# Side-chain changes in a minibinder against bacterial phosphoribosyl-AMP cyclohydrolase

Target, phosphoribosyl-AMP cyclohydrolase: MIKVLFTSAVLGMGIGTASLAGAYEVTHLGGDITEEQVIEAQKAWGEALVNISNTYENDGIEAASELAQLVIDSAYGYEMGPVLFKPTLAAAPQTFRTTPEGALAYFVGHSDEFPNDSGFALNGWQEVTIDNAAIFISGDTAMTVGNVSILDSDGNTTTVDKSWGYQLDDEGELRIVLHHSSLPFTE

Starting binder: SSEEEALVADVEEPMRRNLRDFQENAATINTKMAGRPKLRQKLLSYALMIFEKRQARLLERLQ

Folding the sequences together gives this model.
Amino acid sequence: MIKVLFTSAVLGMGIGTASLAGAYEVTHLGGDITEEQVIEAQKAWGEALVNISNTYENDGIEAASELAQLVIDSAYGYEMGPVLFKPTLAAAPQTFRTTPEGALAYFVGHSDEFPNDSGFALNGWQEVTIDNAAIFISGDTAMTVGNVSILDSDGNTTTVDKSWGYQLDDEGELRIVLHHSSLPFTE
Amino acid sequence: SSEEEALVADVEEPMRRNLRDFQENAATINTKMAGRPKLRQKLLSYALMIFEKRQARLLERLQ
Repeated sequence: MIKVLFTSAVLGMGIGTASLAGAYEVTHLGGDITEEQVIEAQKAWGEALVNISNTYENDGIEAASELAQLVIDSAYGYEMGPVLFKPTLAAAPQTFRTTPEGALAYFVGHSDEFPNDSGFALNGWQEVTIDNAAIFISGDTAMTVGNVSILDSDGNTTTVDKSWGYQLDDEGELRIVLHHSSLPFTE
Repeated sequence: SSEEEALVADVEEPMRRNLRDFQENAATINTKMAGRPKLRQKLLSYALMIFEKRQARLLERLQ
């Protein structure tokens, strides 16, 4: 009970209804990254997605694009090298978004270079819930696998299978260097 | 000591880089949102939050 309440307090800093129990496995093979840092980074990503959606609805595409650029520059590790990004709605031949321009186009569309992007972040997202299956921390990297559920303004929830990979930068911040997202397999 | 001097040096360059990045973001926001002062203020506040978080993380290394 006490562990569950402590975990709930940490997760409550922006994830809201995320799982409160240690229903997921954590492997820690050393280094300075903590589980709490990983959760904070996941929560910050979910809050940023909702904020971009709200900014688009209230302030328009130019505002949403500027906010999305700030988010990408702070949360993803594109300055370290290509980010290993395969988002759910990116289709061939532009499936992988290894540049910040490709990530921006995926999230907000309106790009001549990526004409098939409709802007994933522009779909009126209201809430993101993260339900990790496992977290693996070693040295200056961390990896997660789990589900992300995203509530839209119509009350519908989209759930995706999601893997994140994080690298500590020279400022001590976790940067996304791998992001894979797909719809769960169905027959 | 030389260990303390090395630690301070290791923090100072990332802090200067973080300041330069903030200044560039702010200049871009000021240019692109010149006619929309409430939106400019909102975006500058977000950029400042990123900057301050990074500076605070770097300063923790000196403790």

All structures and binding effects described here are computed, not measured.

## Candidate 1

In the starting binder, Met33 changes to Phe and Tyr46 to Val. Met33 rests against target Glu62, and Tyr46 covers target Leu67, Leu70 and Val71. Together the changes leave predicted affinity about the same, so the starting binder remains the incumbent.

Phe33 extends its contact to target Ala63 and Glu66, while Val46 retains only Leu67. A gain at one site may offset a loss at the other.

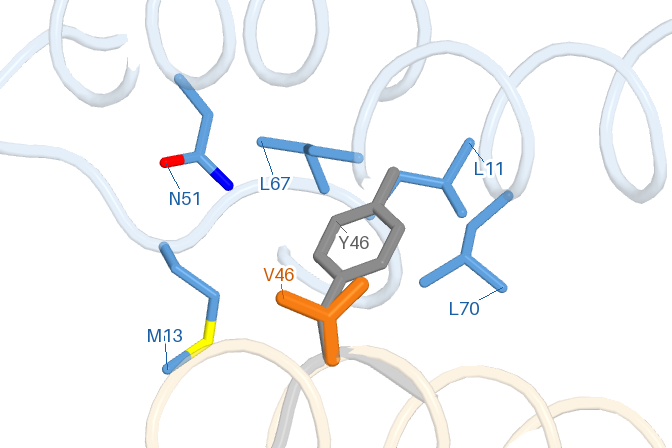
Tyr46 to Val near target Leu67 and Leu70, with the old binder overlaid on the new pose (old side chain gray, new orange, target residues blue). Only one of the repeated predictions is pictured each time, with dashes for its possible hydrogen bonds; the text follows the consensus of the predictions, so the two can differ.

## Candidate 2

Arg17 changes to Val, Asn18 to Asp and Arg61 to Pro. Arg17 forms a salt bridge with target Asp170, Arg61 hydrogen-bonds to that residue's backbone, and Asn18 grazes target Glu171. Once these changes are introduced, predicted binding becomes weaker, and the incumbent stays.

The variant cannot be placed reliably on the target. Removing two positive charges and adding a negative one probably suits this acidic target loop poorly, and proline may disturb the end of the binder's second helix.

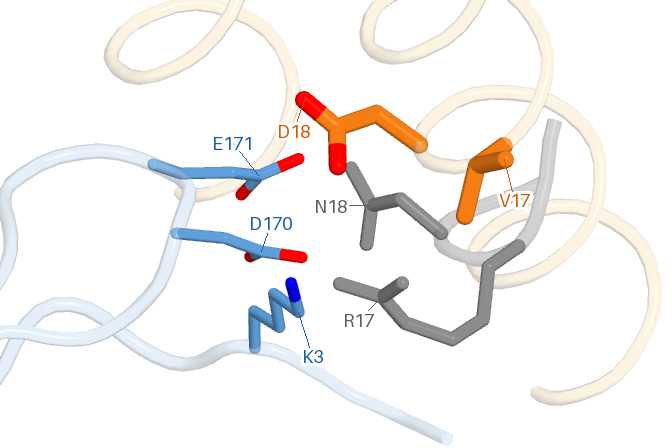
Arg17 to Val and Asn18 to Asp, beside target Asp170 and Glu171.

## Candidate 3

Lys42 changes to Thr and Tyr46 to Trp. Lys42 hydrogen-bonds to target Thr55 and pairs with target Asp59, while Tyr46 lies on the hydrophobic patch around target Leu70. The combination appears to impair modelled binding severely and is dropped.

No dependable binding mode emerges. Threonine cannot preserve the salt bridge, and tryptophan may crowd the patch, but their effects cannot be separated.

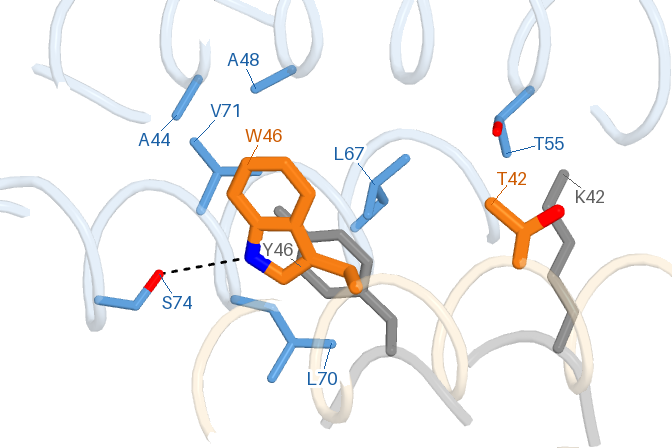
Tyr46 to Trp and Lys42 to Thr, with target Thr55, Leu67, Leu70 and Val71.

## Candidate 4

Lys32 changes to Tyr, Lys42 to Asn and Arg57 to Lys. The original residues form salt bridges with target Glu66, Asp59 and Glu173, respectively. If these changes are made, binding is expected to be far poorer, so the incumbent stands.

The new contacts are uncertain. Position 57 keeps its charge, but neutralizing two lysines plausibly reduces attraction to the target's acidic surface.

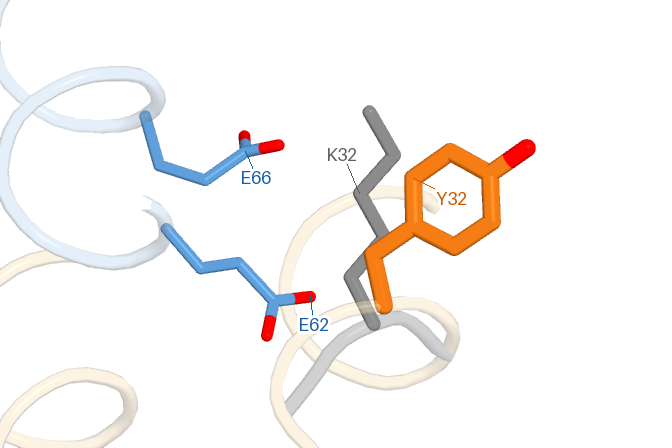
Lys32 to Tyr near target Glu62 and Glu66, with the variant overlaid on the earlier design's pose.

## Candidate 5

Met33 changes to Phe and Ile50 to Val. Met33 contacts target Glu62, and Ile50, in the second helix, contacts target Leu70 and Ser74. The effect on this binder is a large rise in predicted affinity, and it becomes the incumbent.

Phe33 spreads across target Glu62, Ala63 and Glu66, and binder Ile29 now also meets Glu66. Val50 keeps only target Ser74. The ring probably suits the surface formed by alanine and the glutamates' carbon stems, although neither change is tested alone.

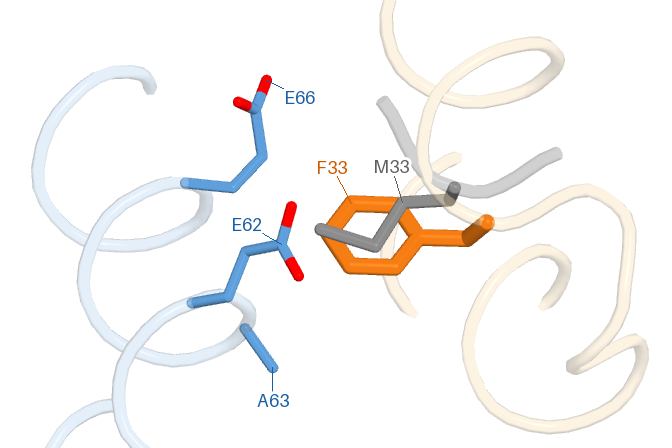
Met33 to Phe, with target Glu62, Ala63 and Glu66.

## Candidate 6

Arg36 changes to Pro, Lys42 to Glu and Arg57 to Lys. Arg36, in the binder's connecting loop, hydrogen-bonds to the backbone of target Asp59. Lys42 pairs with that aspartate, and Arg57 with target Glu173. With these changes in place, the design becomes a much weaker predicted binder and is set aside.

Its position on the target is unresolved. Proline cannot donate the hydrogen bond, and Glu42 would probably repel target Asp59.

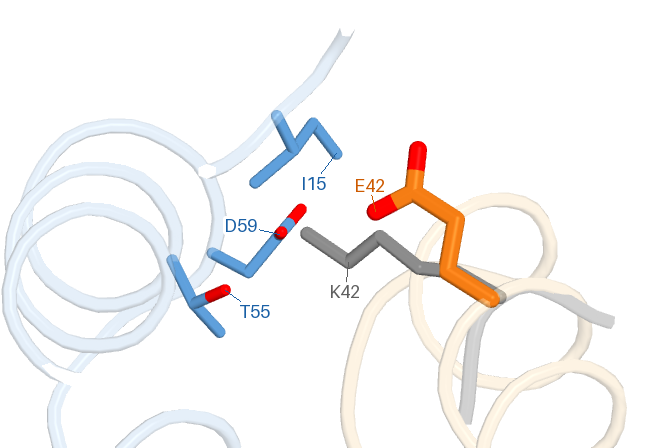
Lys42 to Glu near target Thr55 and Asp59, with the variant overlaid on the earlier design's pose.

## Candidate 7

Pro14 changes to Arg, Arg17 to Lys and Phe33 to Lys. Pro14 brushes target Asp170 and Glu171, Arg17 forms salt bridges with both, and Phe33 covers the surface around target Ala63. The set appears to damage predicted binding heavily and is not kept.

No reliable complex is obtained. Loss of the aromatic packing could contribute, as could lysine's poorer ability to span two carboxylates at position 17.

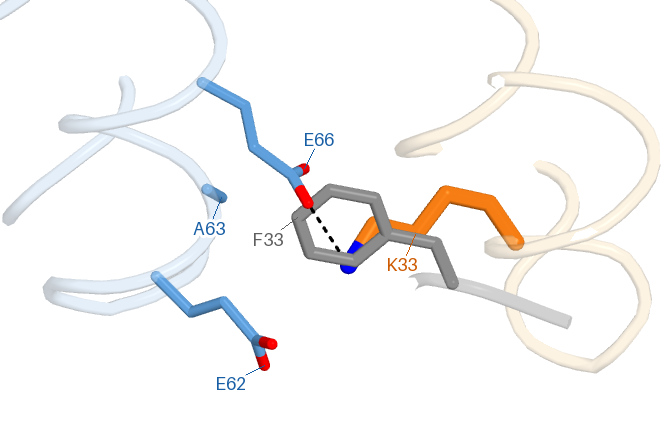
Phe33 to Lys, with target Glu62, Ala63 and Glu66.

## Candidate 8

Pro14 changes to Lys, Leu39 to Val and Tyr46 to Val. Pro14 skims the target's acidic loop, Leu39 contacts target Asp59 and Ala63, and Tyr46 covers target Leu67, Leu70 and Val71. If all three are made, binding is expected to be comparable, and the incumbent remains.

Lys14 settles against target Asp170, and binder Met49 reaches target Val10. The valines give up target Ala63 and Val71, and binder Arg54 loses its hydrogen bond to target Ser74. These gains and losses may cancel.

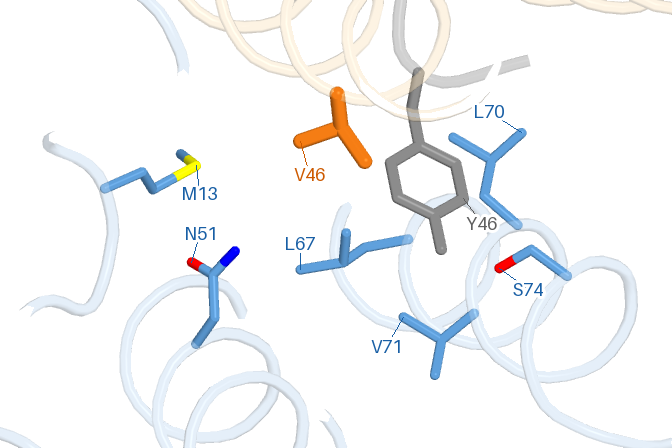
Tyr46 to Val, with target Leu67, Leu70 and Val71.

## Candidate 9

Thr31 changes to Arg and Tyr46 to Val. Thr31, in the first helix, has no stable target contact, whereas Tyr46 occupies the hydrophobic patch. The pair sharply lowers predicted affinity and is discarded.

Arg31 also finds no lasting partner, and Val46 touches only target Leu70. Binder Arg17 loses its salt bridge to target Glu171, though Arg54 gains a hydrogen bond to the backbone of target Asp73. Thinner packing and the lost bridge may matter, but they do not clearly explain so large a drop.

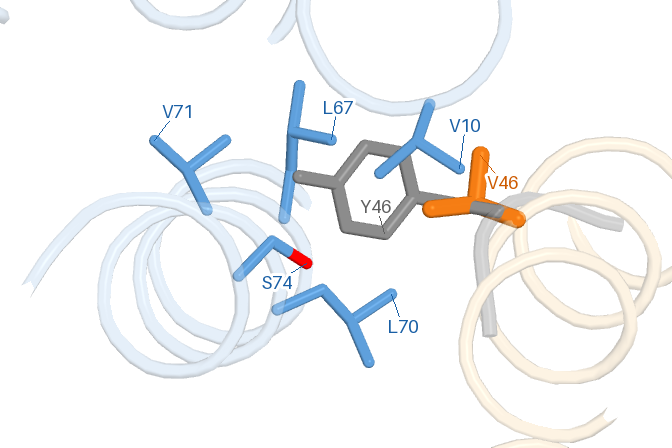
Tyr46 to Val, with target Val10, Leu67, Leu70 and Val71.

## Candidate 10

Pro14 changes to Lys and Tyr46 to Ala. Pro14 lies at the edge of target Asp170 and Glu171, and Tyr46 spans target Leu67, Leu70 and Val71. Once both are introduced, modelled binding becomes much weaker, leaving the incumbent in place.

Lys14 gains a salt bridge with target Asp170, but Ala46 scarcely reaches the target. Binder Asn25 and Leu43 also lose target Leu70 and Leu67, respectively. Alanine is probably too small to sustain packing here.

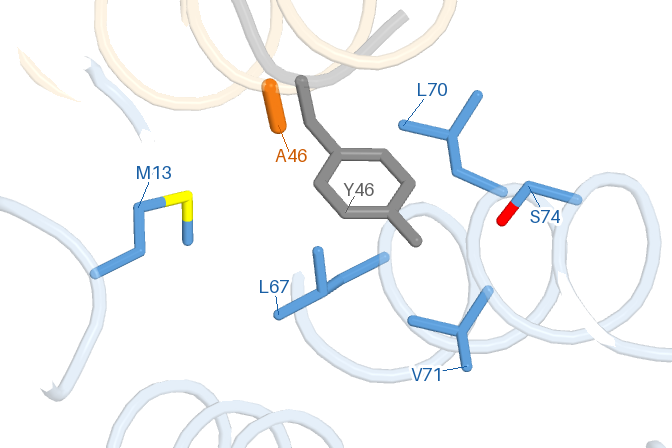
Tyr46 to Ala, with target Met13, Leu67, Leu70 and Val71.

## Candidate 11

Leu39 changes to Phe, Lys53 to Arg and Arg54 to Lys. Leu39 touches target Asp59 and Ala63, and Lys53 pairs with target Glu173. Arg54 pairs with target Glu171 and hydrogen-bonds to the backbone of target Ser74. These changes appear to impair computed binding greatly and are dropped.

The bound arrangement is uncertain. Because charge is conserved, shape is the likelier cause, through crowding at position 39 or altered salt-bridge geometry.

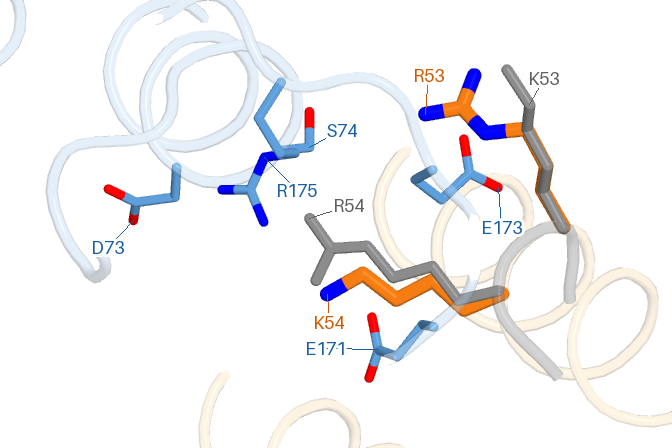
Arg54 to Lys and Lys53 to Arg, with target Ser74, Glu171 and Glu173.

## Candidate 12

Arg17 changes to Glu and Arg57 to Tyr. Arg17 bridges target Asp170 and Glu171, and Arg57 pairs with target Glu173. If both are replaced, binding is predicted to be far poorer, so the incumbent holds.

The variant has no well-defined placement. Reversing one charge and removing another probably undermines attraction to the acidic loop.

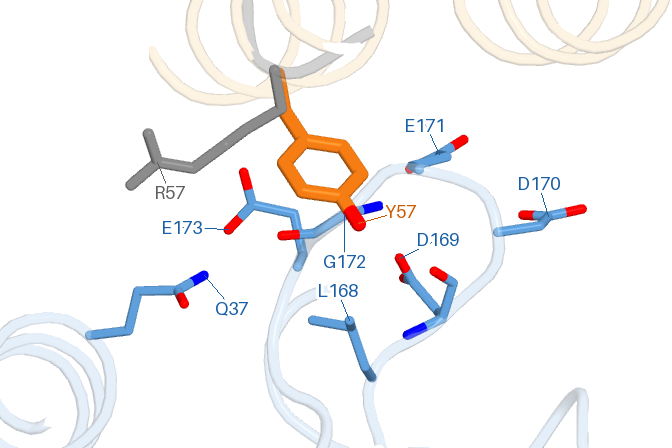
Arg57 to Tyr near target Glu171, Gly172 and Glu173, with the variant overlaid on the earlier design's pose.

## Candidate 13

Tyr46 changes to Val and Arg54 to Gly. Tyr46 sits on the hydrophobic patch, and Arg54 engages target Ser74, Glu171 and Glu173. The result is a steep fall in predicted affinity, and neither change is kept.

New contacts cannot be assigned with confidence. Val46 is tolerated in some combinations, while glycine removes a salt bridge and may loosen the helix, but either change could contribute.

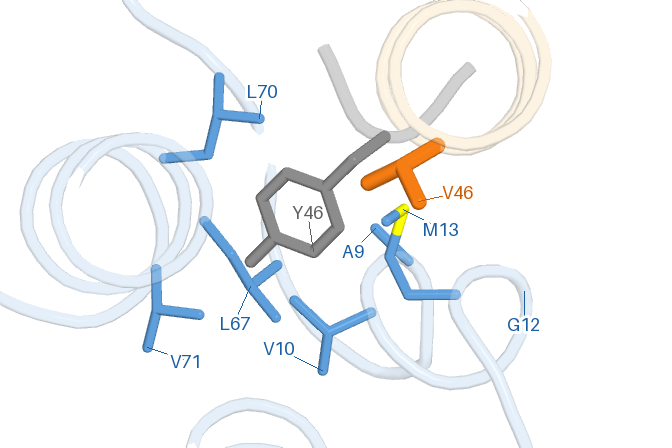
Tyr46 to Val, with target Met13, Leu67, Leu70 and Val71.

## Candidate 14

Pro14 changes to Lys, Asn18 to Val and Tyr46 to Val. The first two only graze the acidic loop, while Tyr46 covers target Leu67, Leu70 and Val71. Once these changes are introduced, the design becomes a much tighter predicted binder and the new incumbent.

Lys14 contacts target Asp170, Val18 only brushes target Glu171, and Val46 holds both leucines. Binder Arg54 loses contact with target Ser74. These contacts do not explain the gain. Candidate 8 shares Lys14 and Val46, which suggests a role for Val18, but it also differs at position 39.

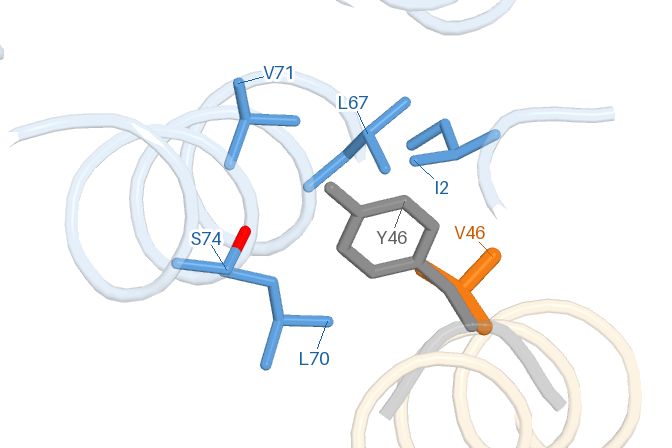
Tyr46 to Val, with target Leu67, Leu70, Val71 and Ser74.

## Candidate 15

Arg17 changes to Glu and Met49 to Tyr. Arg17 pairs with target Asp170 and Glu171, while Met49 has no consistent target partner. The changes appear to weaken modelled binding severely and are not retained.

The binder shifts, with Tyr49 meeting target Thr7 and Val10 and Glu17 making no stable contact. As in candidate 12, a negative charge facing the acidic loop is a likely liability.

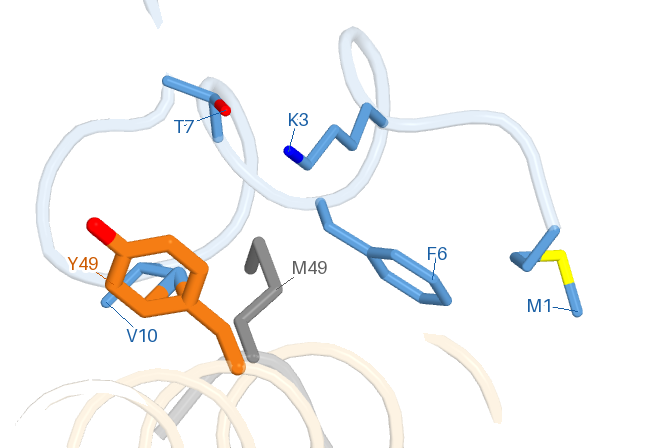
Met49 to Tyr, with target Phe6, Thr7 and Val10.

## Candidate 16

Leu39 changes to Val and Val50 back to Ile. Leu39 contacts target Asp59 and Ala63, and Val50 contacts target Ser74. If both are made, binding is expected to be better, and this candidate becomes the incumbent.

The binder repositions, with Val39 keeping only target Asp59 and Ile50 regaining target Leu70. The restored hydrophobic contact may help, which would suggest that Val50 is not essential to the gain in candidate 5.

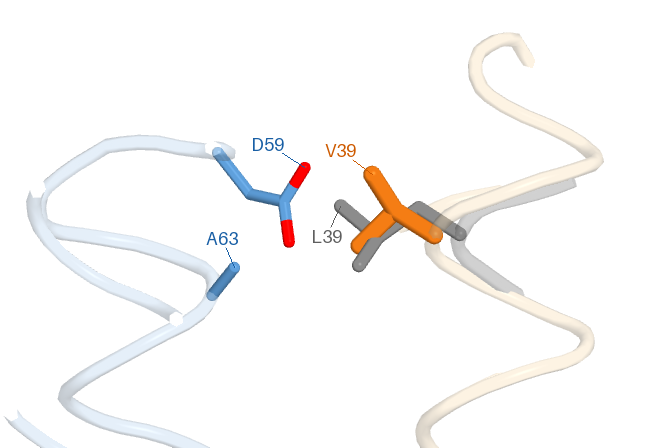
Leu39 to Val, with target Asp59 and Ala63.

## Candidate 17

Arg36 changes to His and Lys53 to Phe. Arg36 hydrogen-bonds to the backbone of target Asp59, and Lys53 forms a salt bridge with target Glu173. Together they lower predicted affinity greatly, and the incumbent stays.

His36 has no lasting target contact. Phe53 touches target Lys3, Phe6 and Glu173 but cannot form a salt bridge, and binder Arg57 loses target Gly172. The added packing probably fails to replace the polar interactions.

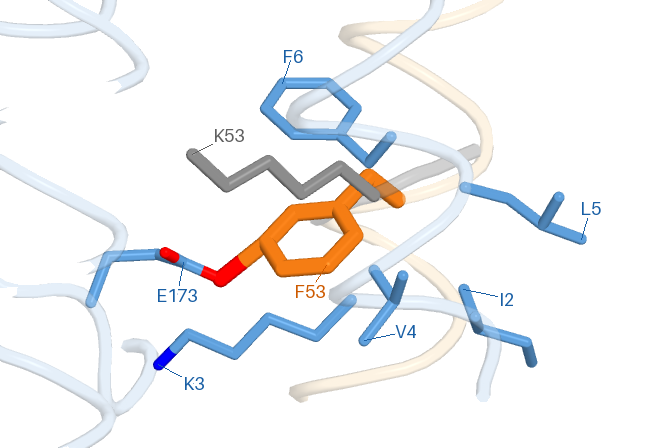
Lys53 to Phe, with target Lys3, Phe6 and Glu173.

## What the predictions favor

Candidate 16 is the best design overall, with far better predicted binding than the start. It carries Pro14 to Lys, Asn18 to Val, Met33 to Phe, Leu39 to Val and Tyr46 to Val.

Final binder: SSEEEALVADVEEKMRRVLRDFQENAATINTKFAGRPKVRQKLLSVALMIFEKRQARLLERLQ

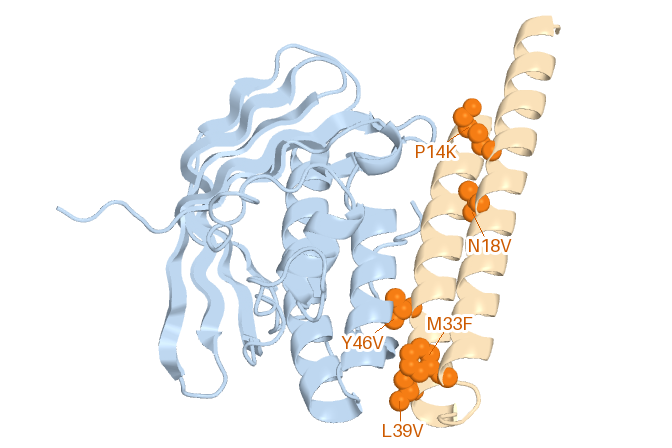
The final complex, with the target pale blue, the binder pale orange and side chains that differ from the start as orange spheres.

The predictions favor long, positively charged side chains facing the target's acidic regions. Binder Arg17, Lys53, Arg54, Arg57 and Arg61 engage the target loop from Asp170 to Glu173, with Lys14 alongside. Binder Arg36 and Lys42 hold target Asp59, and Lys32 pairs with target Glu66.

Along the target's helical surface, they favor hydrophobic packing: an aromatic ring at binder position 33 over target Glu62, Ala63 and Glu66, and binder Leu43, Val46 and Ile50 around target Leu67 and Leu70. Position 39 accepts leucine or valine, and position 46 accepts tyrosine or, depending on the accompanying changes, valine.

Because the changes come in groups, individual penalties remain inferences. The predictions argue against neutralizing or reversing the interface's positive charges, placing alanine at position 46, or replacing contacting arginines with glycine or proline. Even exchanges between lysine and arginine should not be assumed harmless.